Swapping side chains on a nanobody against a nucleoside diphosphate kinase regulator

The nanobody covers a largely helical surface of this bacterial protein, where acidic side chains lie beside aromatic and aliphatic ones. Every structure and outcome here is computed, with no binding measured.

Target: MKTDTRTIYVTESDKAKLEDLFDYVSNVWKRDQRYLDALRQELERAEVVAAADIPPDVITMNSQVRVRDLDSGDITVYTLVFPRDADFSRNRISILAPIGTALLGSRVRDIIEWKVPAGTRRLKVESVLYQPEAAEQESNSSGAHHRRSIYQAA

Starting nanobody: EVQLVESGGGLVQPGGSLRLSCAASGFTFSNIFIAWFRQAPGKEREGVSGIAIRTDVIYYADSVKGRFTISSDNAKNTVYLQMNSLRPEDTAVYYCARGDRNRGRKRGRELPLYWGKGTLVTVSS

Computed backbone of the complex, before any changes:
């Protein structure tokens, strides 16, 4: 129940997009918003940084991540996306979904817990397979020293 | 004066397409969002799609995702809703509405304050 406070690192562009998305949902959508309200509060105190300053093991928008369900042992690879890019059949998870709200800002080795009707789900973030900010830095650096867009826990 | 004028409605056969326009005036087309709502006879008004003008963040209701596309032409202060693969259940009056950014951080379930008069879409054989 006690949640760890996570520092969300975001670019200015993604912060603006997330803020606009949340305002739209608040004006239009009649669903339980407790997860979104918590994320909105975290976003208010997020560290707004240049892409180069985002730690490569942090889940950002459009990151691809490997997670393990600690109860079942199942491994799933998710891509965290804005709603228009969501595709359940390809594990492209909307930021508006409960899992999506929990993934943003988590880091490799974090354990994410939340309550569902059937109990408490526990997922471990095992690796960030792709982070757009890290991939952008690799491209911009032109081979100075390649920072991988993939990060895994040791 | 804030005005929103919808156009492009009409009668179309199932599987057909229509493009709705929402021409906006009386405000700066910048830090706002425009949303399409629809209301079928005997039903409550429902959100269809929305676009935040500043960031191009887009949302679709599940019932229209993959079939409808929202876009904006900021130079013309106009938002479009391209509706493809239309079905009889898409029959409704379609409204555009302006929502403002919620600077108060209060969760707002209130409908937008500014609405157009609507344009009728009928999908029927």
């Amino acid at each position: 129940m006690k949640t760890d406070t996570r520092t969300i690192y975001v670019t200015e562009s993604d912060k603006a997009k997330l803020e606009d998305l949340f305002d739209y949902v608040s004006n239009v959508w009649k669903r339980d918003q407790r997860y979104l309200d918590a994320l909105r509060q975290e976003l208010e105190r997020a560290e707004v940084v240049a892409a180069a300053d985002i730690p490569p093991d942090v889940i950002t928008m459009n990151s691809q991540v490997r997670v393990r369900d600690l109860d079942s042992g199942d491994i799933t690879v998710y891509t965290l996306v804005f709603p228009r890019d969501a595709d359940f059949s390809r594990n492209r998870i909307s930021i508006l979904a409960p899992i999506g709200t929990a993934l943003l800002g988590s880091r490799v080795r974090d354990i994410i817990e939340w309550k569902v009707p059937a109990g408490t789900r526990r997922l471990k973030v095992e690796s960030v397979l792709y982070q757009p900010e890290a991939a952008e830095q690799e491209s911009n650096s032109s081979g100075a020293h390649h920072r991988r867009s993939i990060y895994q826990a040791a | 004066e804030v005005q929103l004028v919808e156009s492009g409605g009409g009668l179309v056969q199932p599987g057909g397409s229509l493009r709705l326009s929402c021409a906006a005036s009386g405000f700066t087309f910048s830090n706002i969002f425009i949303a399409w709502f629809r209301q079928a006879p005997g039903k409550e008004r429902e959100g269809v799609s929305g676009i935040a003008i500043r960031t191009d963040v887009i949302y679709y209701a599940d019932s229209v995702k993959g079939r409808f596309t929202i876009s904006s032409d900021n130079a013309k202060n106009t938002v479009y809703l391209q509706m493809n693969s239309l079905r009889p259940e898409d029959t409704a009056v379609y409204y555009c509405a302006r929502g403002d950014r919620n600077r108060g951080r209060k969760r707002g379930r209130e409908l937008p304050l500014y609405w157009g008069k609507g344009t009728l879409v009928t999908v029927s054989s």

Numbering runs sequentially along each chain, without an antibody scheme. All swaps are in the nanobody, and each variant is compared with the baseline, the best design so far.

Problem: What does R54F/N102V, in CDR2 and CDR3, do to the starting design?

Solution: Predicted affinity decreases sharply, and no reliable pose emerges. R54 loses its salt bridge to target D20, whereas N102 only grazed target D23. The lost charge pair is the likelier cause, though neither swap is isolated.

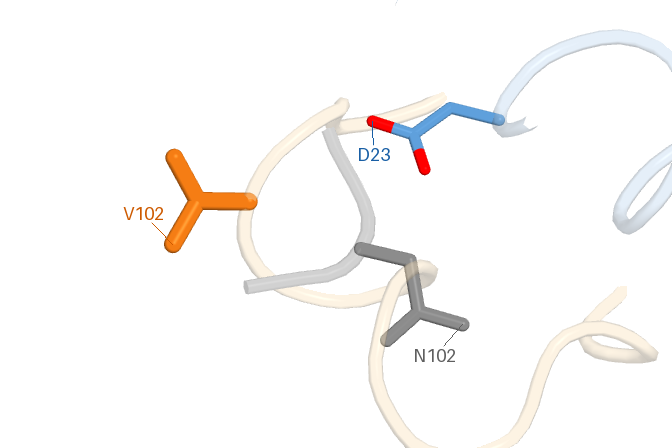
N102V overlaid on the earlier pose near target D23, with the old side chain gray, the new one orange and target residues blue. The close-ups each come from a single predicted structure, whose polar contacts are dashed; some don't hold up in repeat predictions, and the text doesn't count them.

Problem: How does R107K in CDR3 fare?

Solution: It is predicted to be harmless. Arginine brushes target D37, and lysine keeps the charge without a lasting contact. Binder F33 gains packing on target V28, and binder Y59 a hydrogen bond to target R31, without net benefit. The baseline stays.

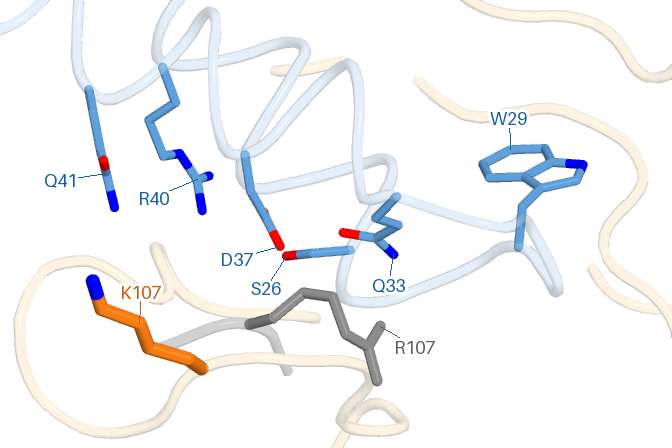
R107K near target Q33, D37 and R40.

Problem: What follows from T55A/L111S, in CDR2 and CDR3?

Solution: The pair is predicted to be very harmful, leaving the placement uncertain. T55 packs against target A16, K17 and D20 and hydrogen-bonds to D20, while L111 only skims target N27. Losing the threonine hydroxyl may matter most.

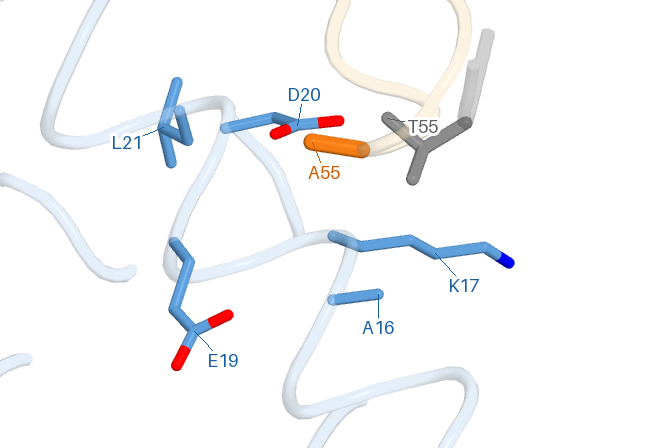
T55A superposed on the earlier pose beside target A16, K17 and D20.

Problem: What happens with R54N/G108T, also in CDR2 and CDR3?

Solution: This is expected to be a much weaker binder, with no dependable pose. Neutral asparagine cannot replace the salt bridge to target D20, and G108 had little contact with target S26. Both variants lacking R54 suggest its charge matters, although each carries another swap.

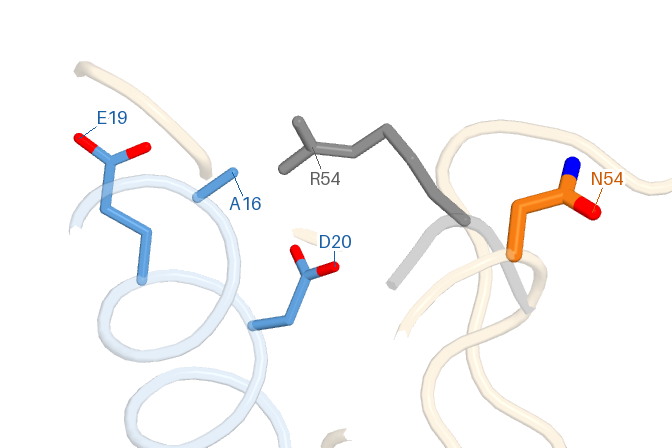
R54N set onto the earlier pose near target E19 and D20.

Problem: How does A35M in CDR1 combine with N102V?

Solution: Predicted affinity is about unchanged, so neither is kept. M35 extends alanine's packing on target Y24 to N27, and V102 packs against target D23 and S26. Valine is tolerated here, which further implicates R54F in the first variant.

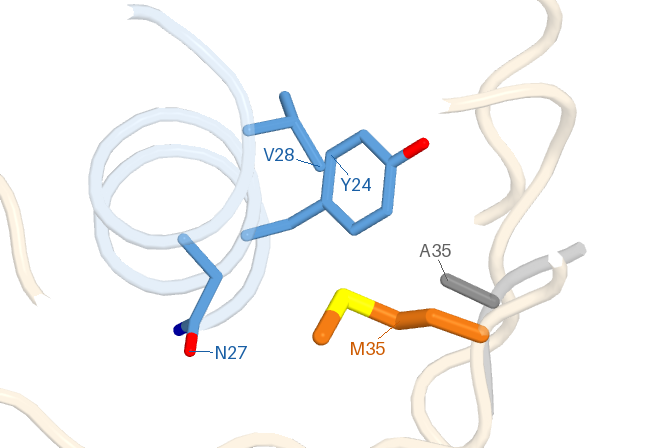
A35M beside target Y24, N27 and V28.

Problem: What is the effect of R101G/G108R, both in CDR3?

Solution: The pair is predicted to be helpful and becomes the baseline. Position 101 trades salt bridges with target E19, D20 and D23 for a glancing contact with D23, and R108 finds no steady partner. Binder R54 now also packs on D20, so perhaps the two arginines had been competing.

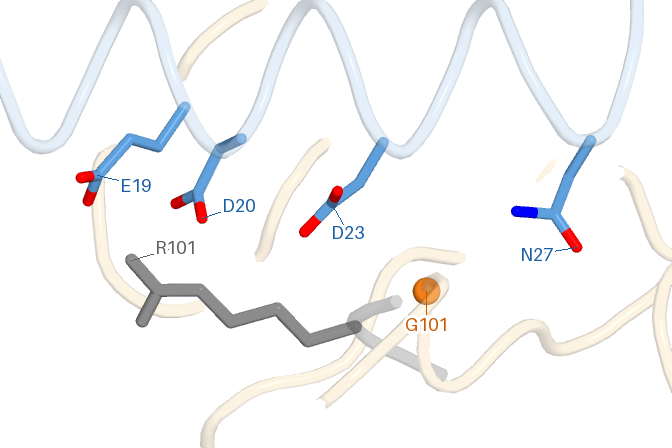
R101G facing target E19, D20 and D23.

Problem: How does the CDR2 pair I58T/Y59R compare?

Solution: It is expected to reduce affinity, and the pose shifts. T58 keeps little of isoleucine's packing on target R84. R59 still lies against target Y24, W29, P83 and L96 but loses tyrosine's hydrogen bond to W29. A charge may suit this largely nonpolar patch poorly, though either swap could be responsible.

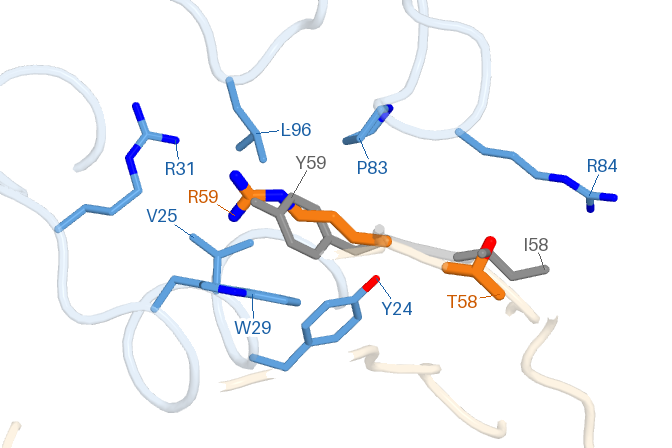
I58T/Y59R among target Y24, W29, P83, R84 and L96.

Problem: What does G101R do with R108 in place?

Solution: Predicted affinity decreases. The salt bridges to target E19, D20 and D23 return, but binder R54 loses its packing on D20 and binder Y59 its bond to target W29. This isolates position 101: arginine fares worse than glycine, perhaps because it disturbs CDR2.

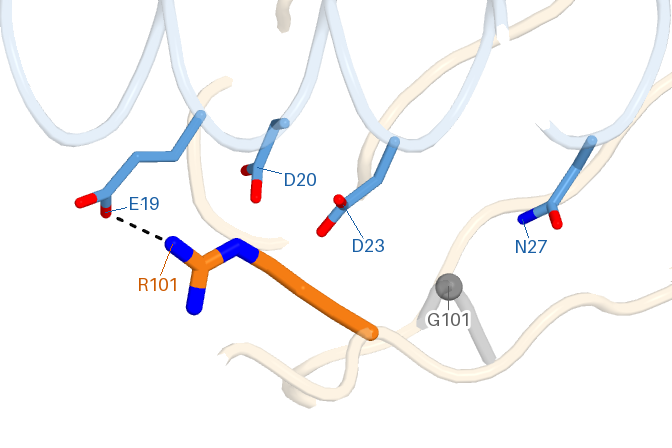
G101R near target E19, D20 and D23.

Problem: What comes of F33R in CDR1?

Solution: The swap is expected to reduce affinity greatly, and the model finds no convincing pose. F33 packs on target Y24 and N27, and a flexible, charged chain probably cannot stand in for its ring.

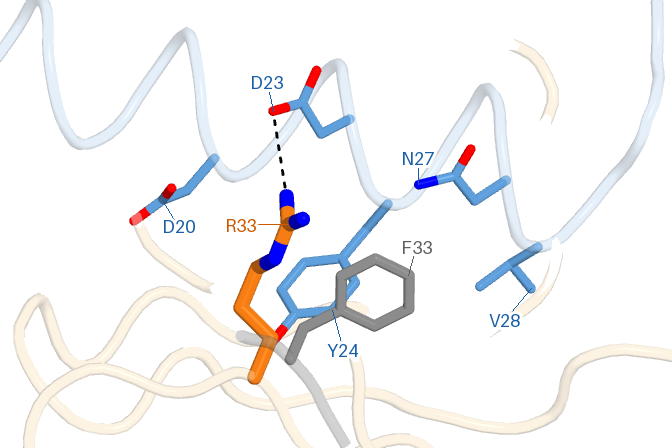
F33R beside target Y24 and N27.

Problem: How does T55D fare in CDR2?

Solution: It is predicted to be very harmful, with no trustworthy pose. Aspartate puts a negative charge where threonine hydrogen-bonds to target D20, so repulsion is plausible. Like alanine, it also lacks the branched shape that fits against target A16 and K17.

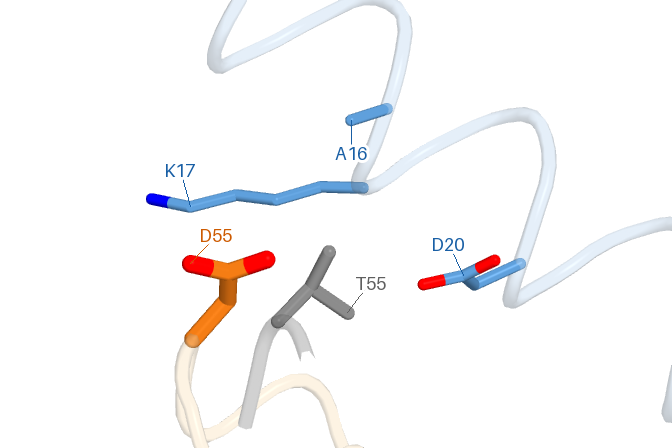
T55D next to target A16, K17 and D20.

Problem: What about A35Q/Y59W, in CDR1 and CDR2?

Solution: Predicted affinity decreases steeply, and the pose is unresolved. Glutamine brings a polar group to alanine's contact with target Y24, while tryptophan adds bulk and removes the hydroxyl from the residue that hydrogen-bonds to target W29. Either could spoil the fit.

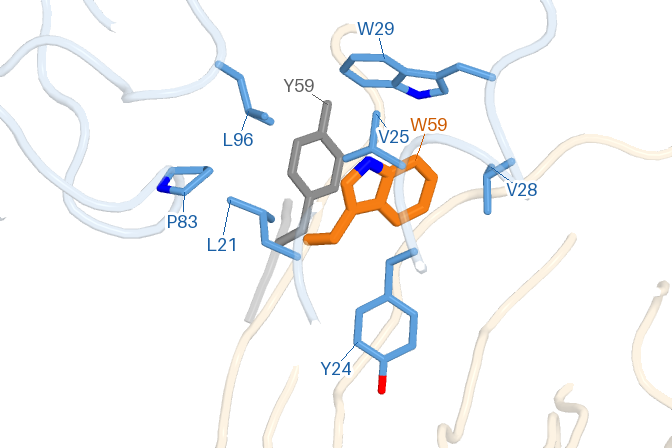
Y59W amid target Y24, W29, P83 and L96.

Problem: What does F33Y change in CDR1?

Solution: The variant is expected to be a weaker binder. The ring stays on target Y24 but exchanges N27 for V28, and binder Y59 loses its bond to target W29. Even an added hydroxyl seems to unsettle this packing.

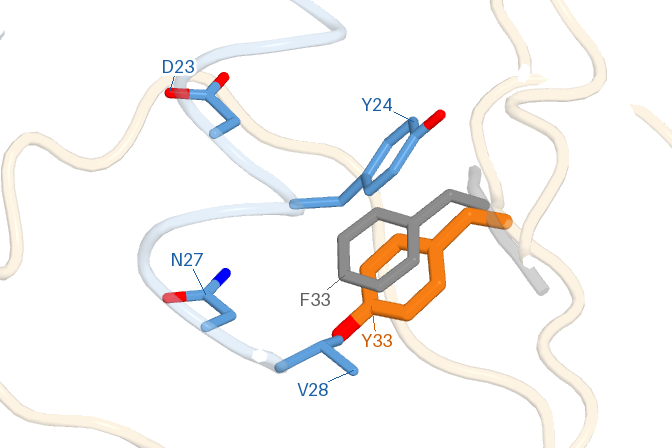
F33Y beside target Y24, N27 and V28.

Problem: What is the result of A52Y in CDR2?

Solution: A large decrease in affinity is predicted, with no credible pose. Alanine sits against target D20, where there is probably no room for a ring.

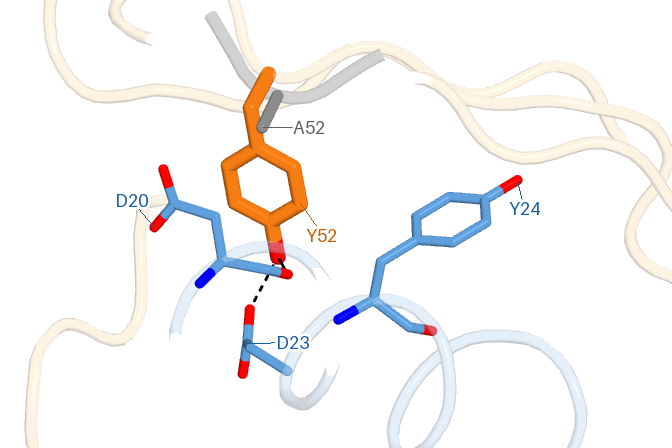
A52Y near target D20, D23 and Y24.

Problem: How does A35L in CDR1 compare?

Solution: It is predicted to be harmful. Leucine keeps target Y24 and adds V28, but binder R54 loses its packing on target D20. Since methionine was tolerated in an earlier pair, branching may matter more than size.

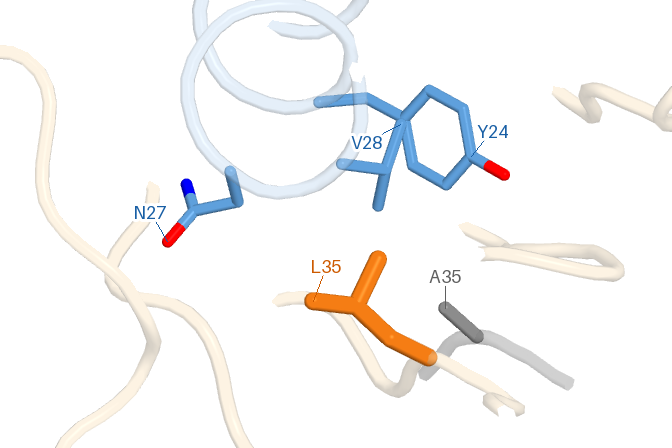
A35L next to target Y24 and V28.

Problem: What does G101L do in CDR3?

Solution: It is expected to enhance affinity and is carried forward. Where glycine hardly reached target D23, leucine packs on target D20, and the backbones of binder G104, R105 and K106 gain hydrogen bonds to D23. Leucine may settle the loop without arginine's competing charge.

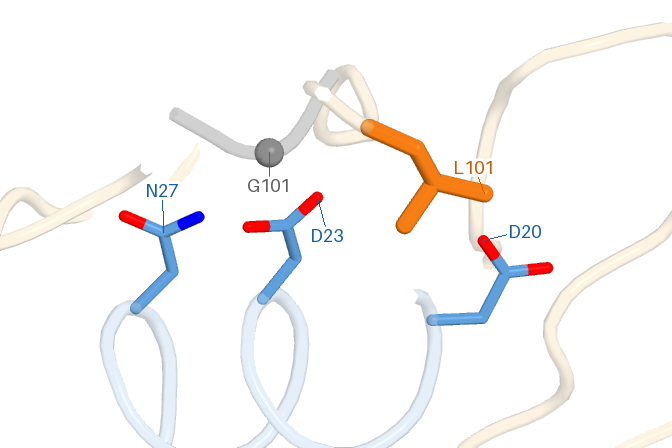
G101L near target D20 and D23.

Problem: What follows from D56N in CDR2?

Solution: Predicted affinity increases, and this variant becomes the baseline. Neither residue holds a steady target contact, so contacts do not explain the gain. Removing a negative charge near an acidic surface might contribute.

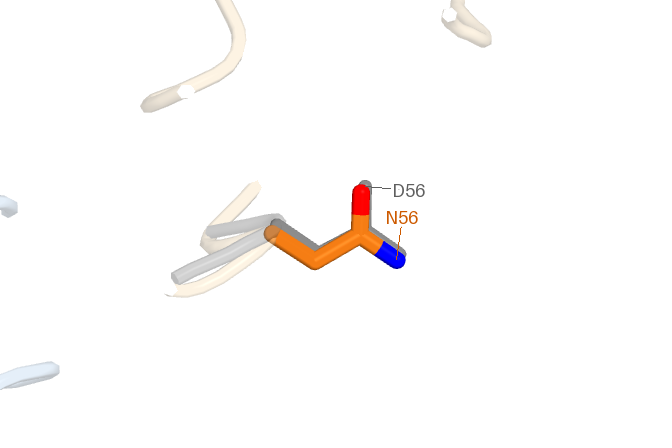
D56N, with no target residue close enough to draw.

Problem: How does E110K fare in CDR3?

Solution: It is expected to reduce affinity. E110's backbone hydrogen bond with target N27 disappears, as do those linking binder G104 to target E19 and D23, and binder R105 to D23. The charge reversal may reshape an already basic loop.

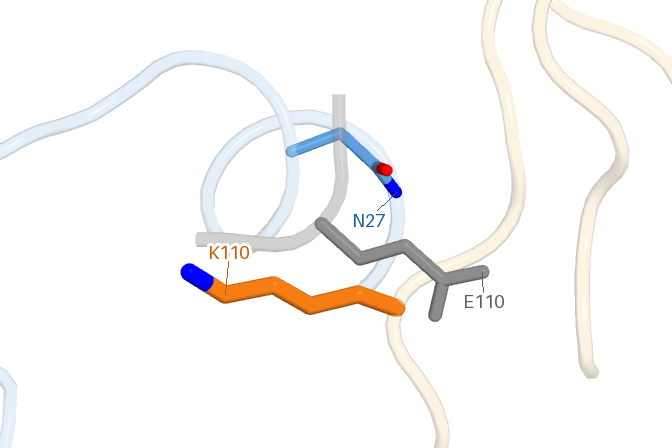
E110K near target N27.

Problem: What does P112F do in CDR3?

Solution: The variant is expected to be a weaker binder. Proline only brushes target N27, whereas phenylalanine packs on Y24 and N27. However, the pose shifts, binder F33 loses N27, and binder N102 and R103 lose backbone bonds to target D23. The new ring apparently displaces more useful contacts.

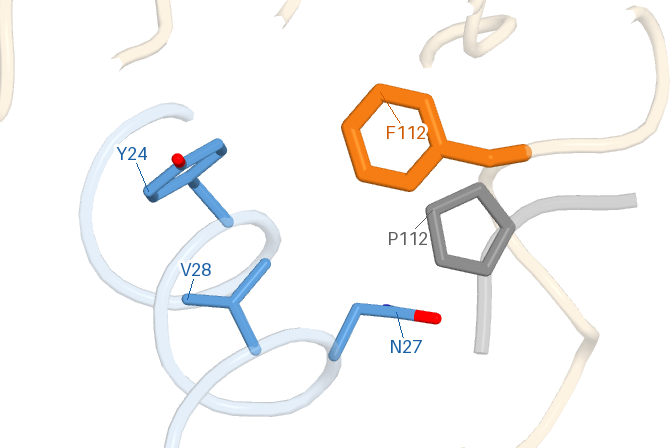
P112F beside target Y24, N27 and V28.

The best design carries D56N/R101L/G108R and is expected to be a much stronger binder than the start, with a confidently modelled interface. Its R108 forms a salt bridge with target D37 but also lies near the like charge of target R40, and its own contribution is never isolated.

Final nanobody: EVQLVESGGGLVQPGGSLRLSCAASGFTFSNIFIAWFRQAPGKEREGVSGIAIRTNVIYYADSVKGRFTISSDNAKNTVYLQMNSLRPEDTAVYYCARGDLNRGRKRRRELPLYWGKGTLVTVSS

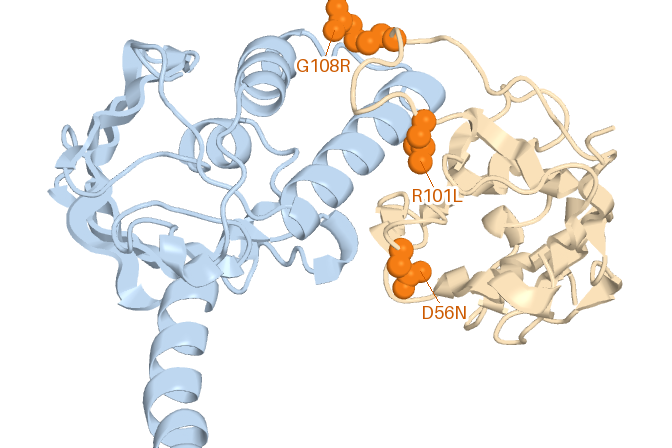
The final complex, with the target pale blue, the binder pale orange and side chains differing from the start as orange spheres.

Around target D20, the predictions favor a small residue at binder position 52, a positive arginine at 54 and a hydrogen-bonding threonine at 55. Around target Y24 and W29, they favor phenylalanine at binder position 33 and tyrosine at 59, with alanine sufficient at 35. They also prefer neutral asparagine at 56 and nonpolar leucine at 101, with E110 and P112 retained and the CDR3 backbone bonded to target D23.

They disfavor bulk at binder positions 52 and 112, an acid at 55, arginine at 33 or 101, and lysine at 110. On this surface, extra packing or salt bridges tend to lower predicted affinity when they come at the expense of neighboring contacts.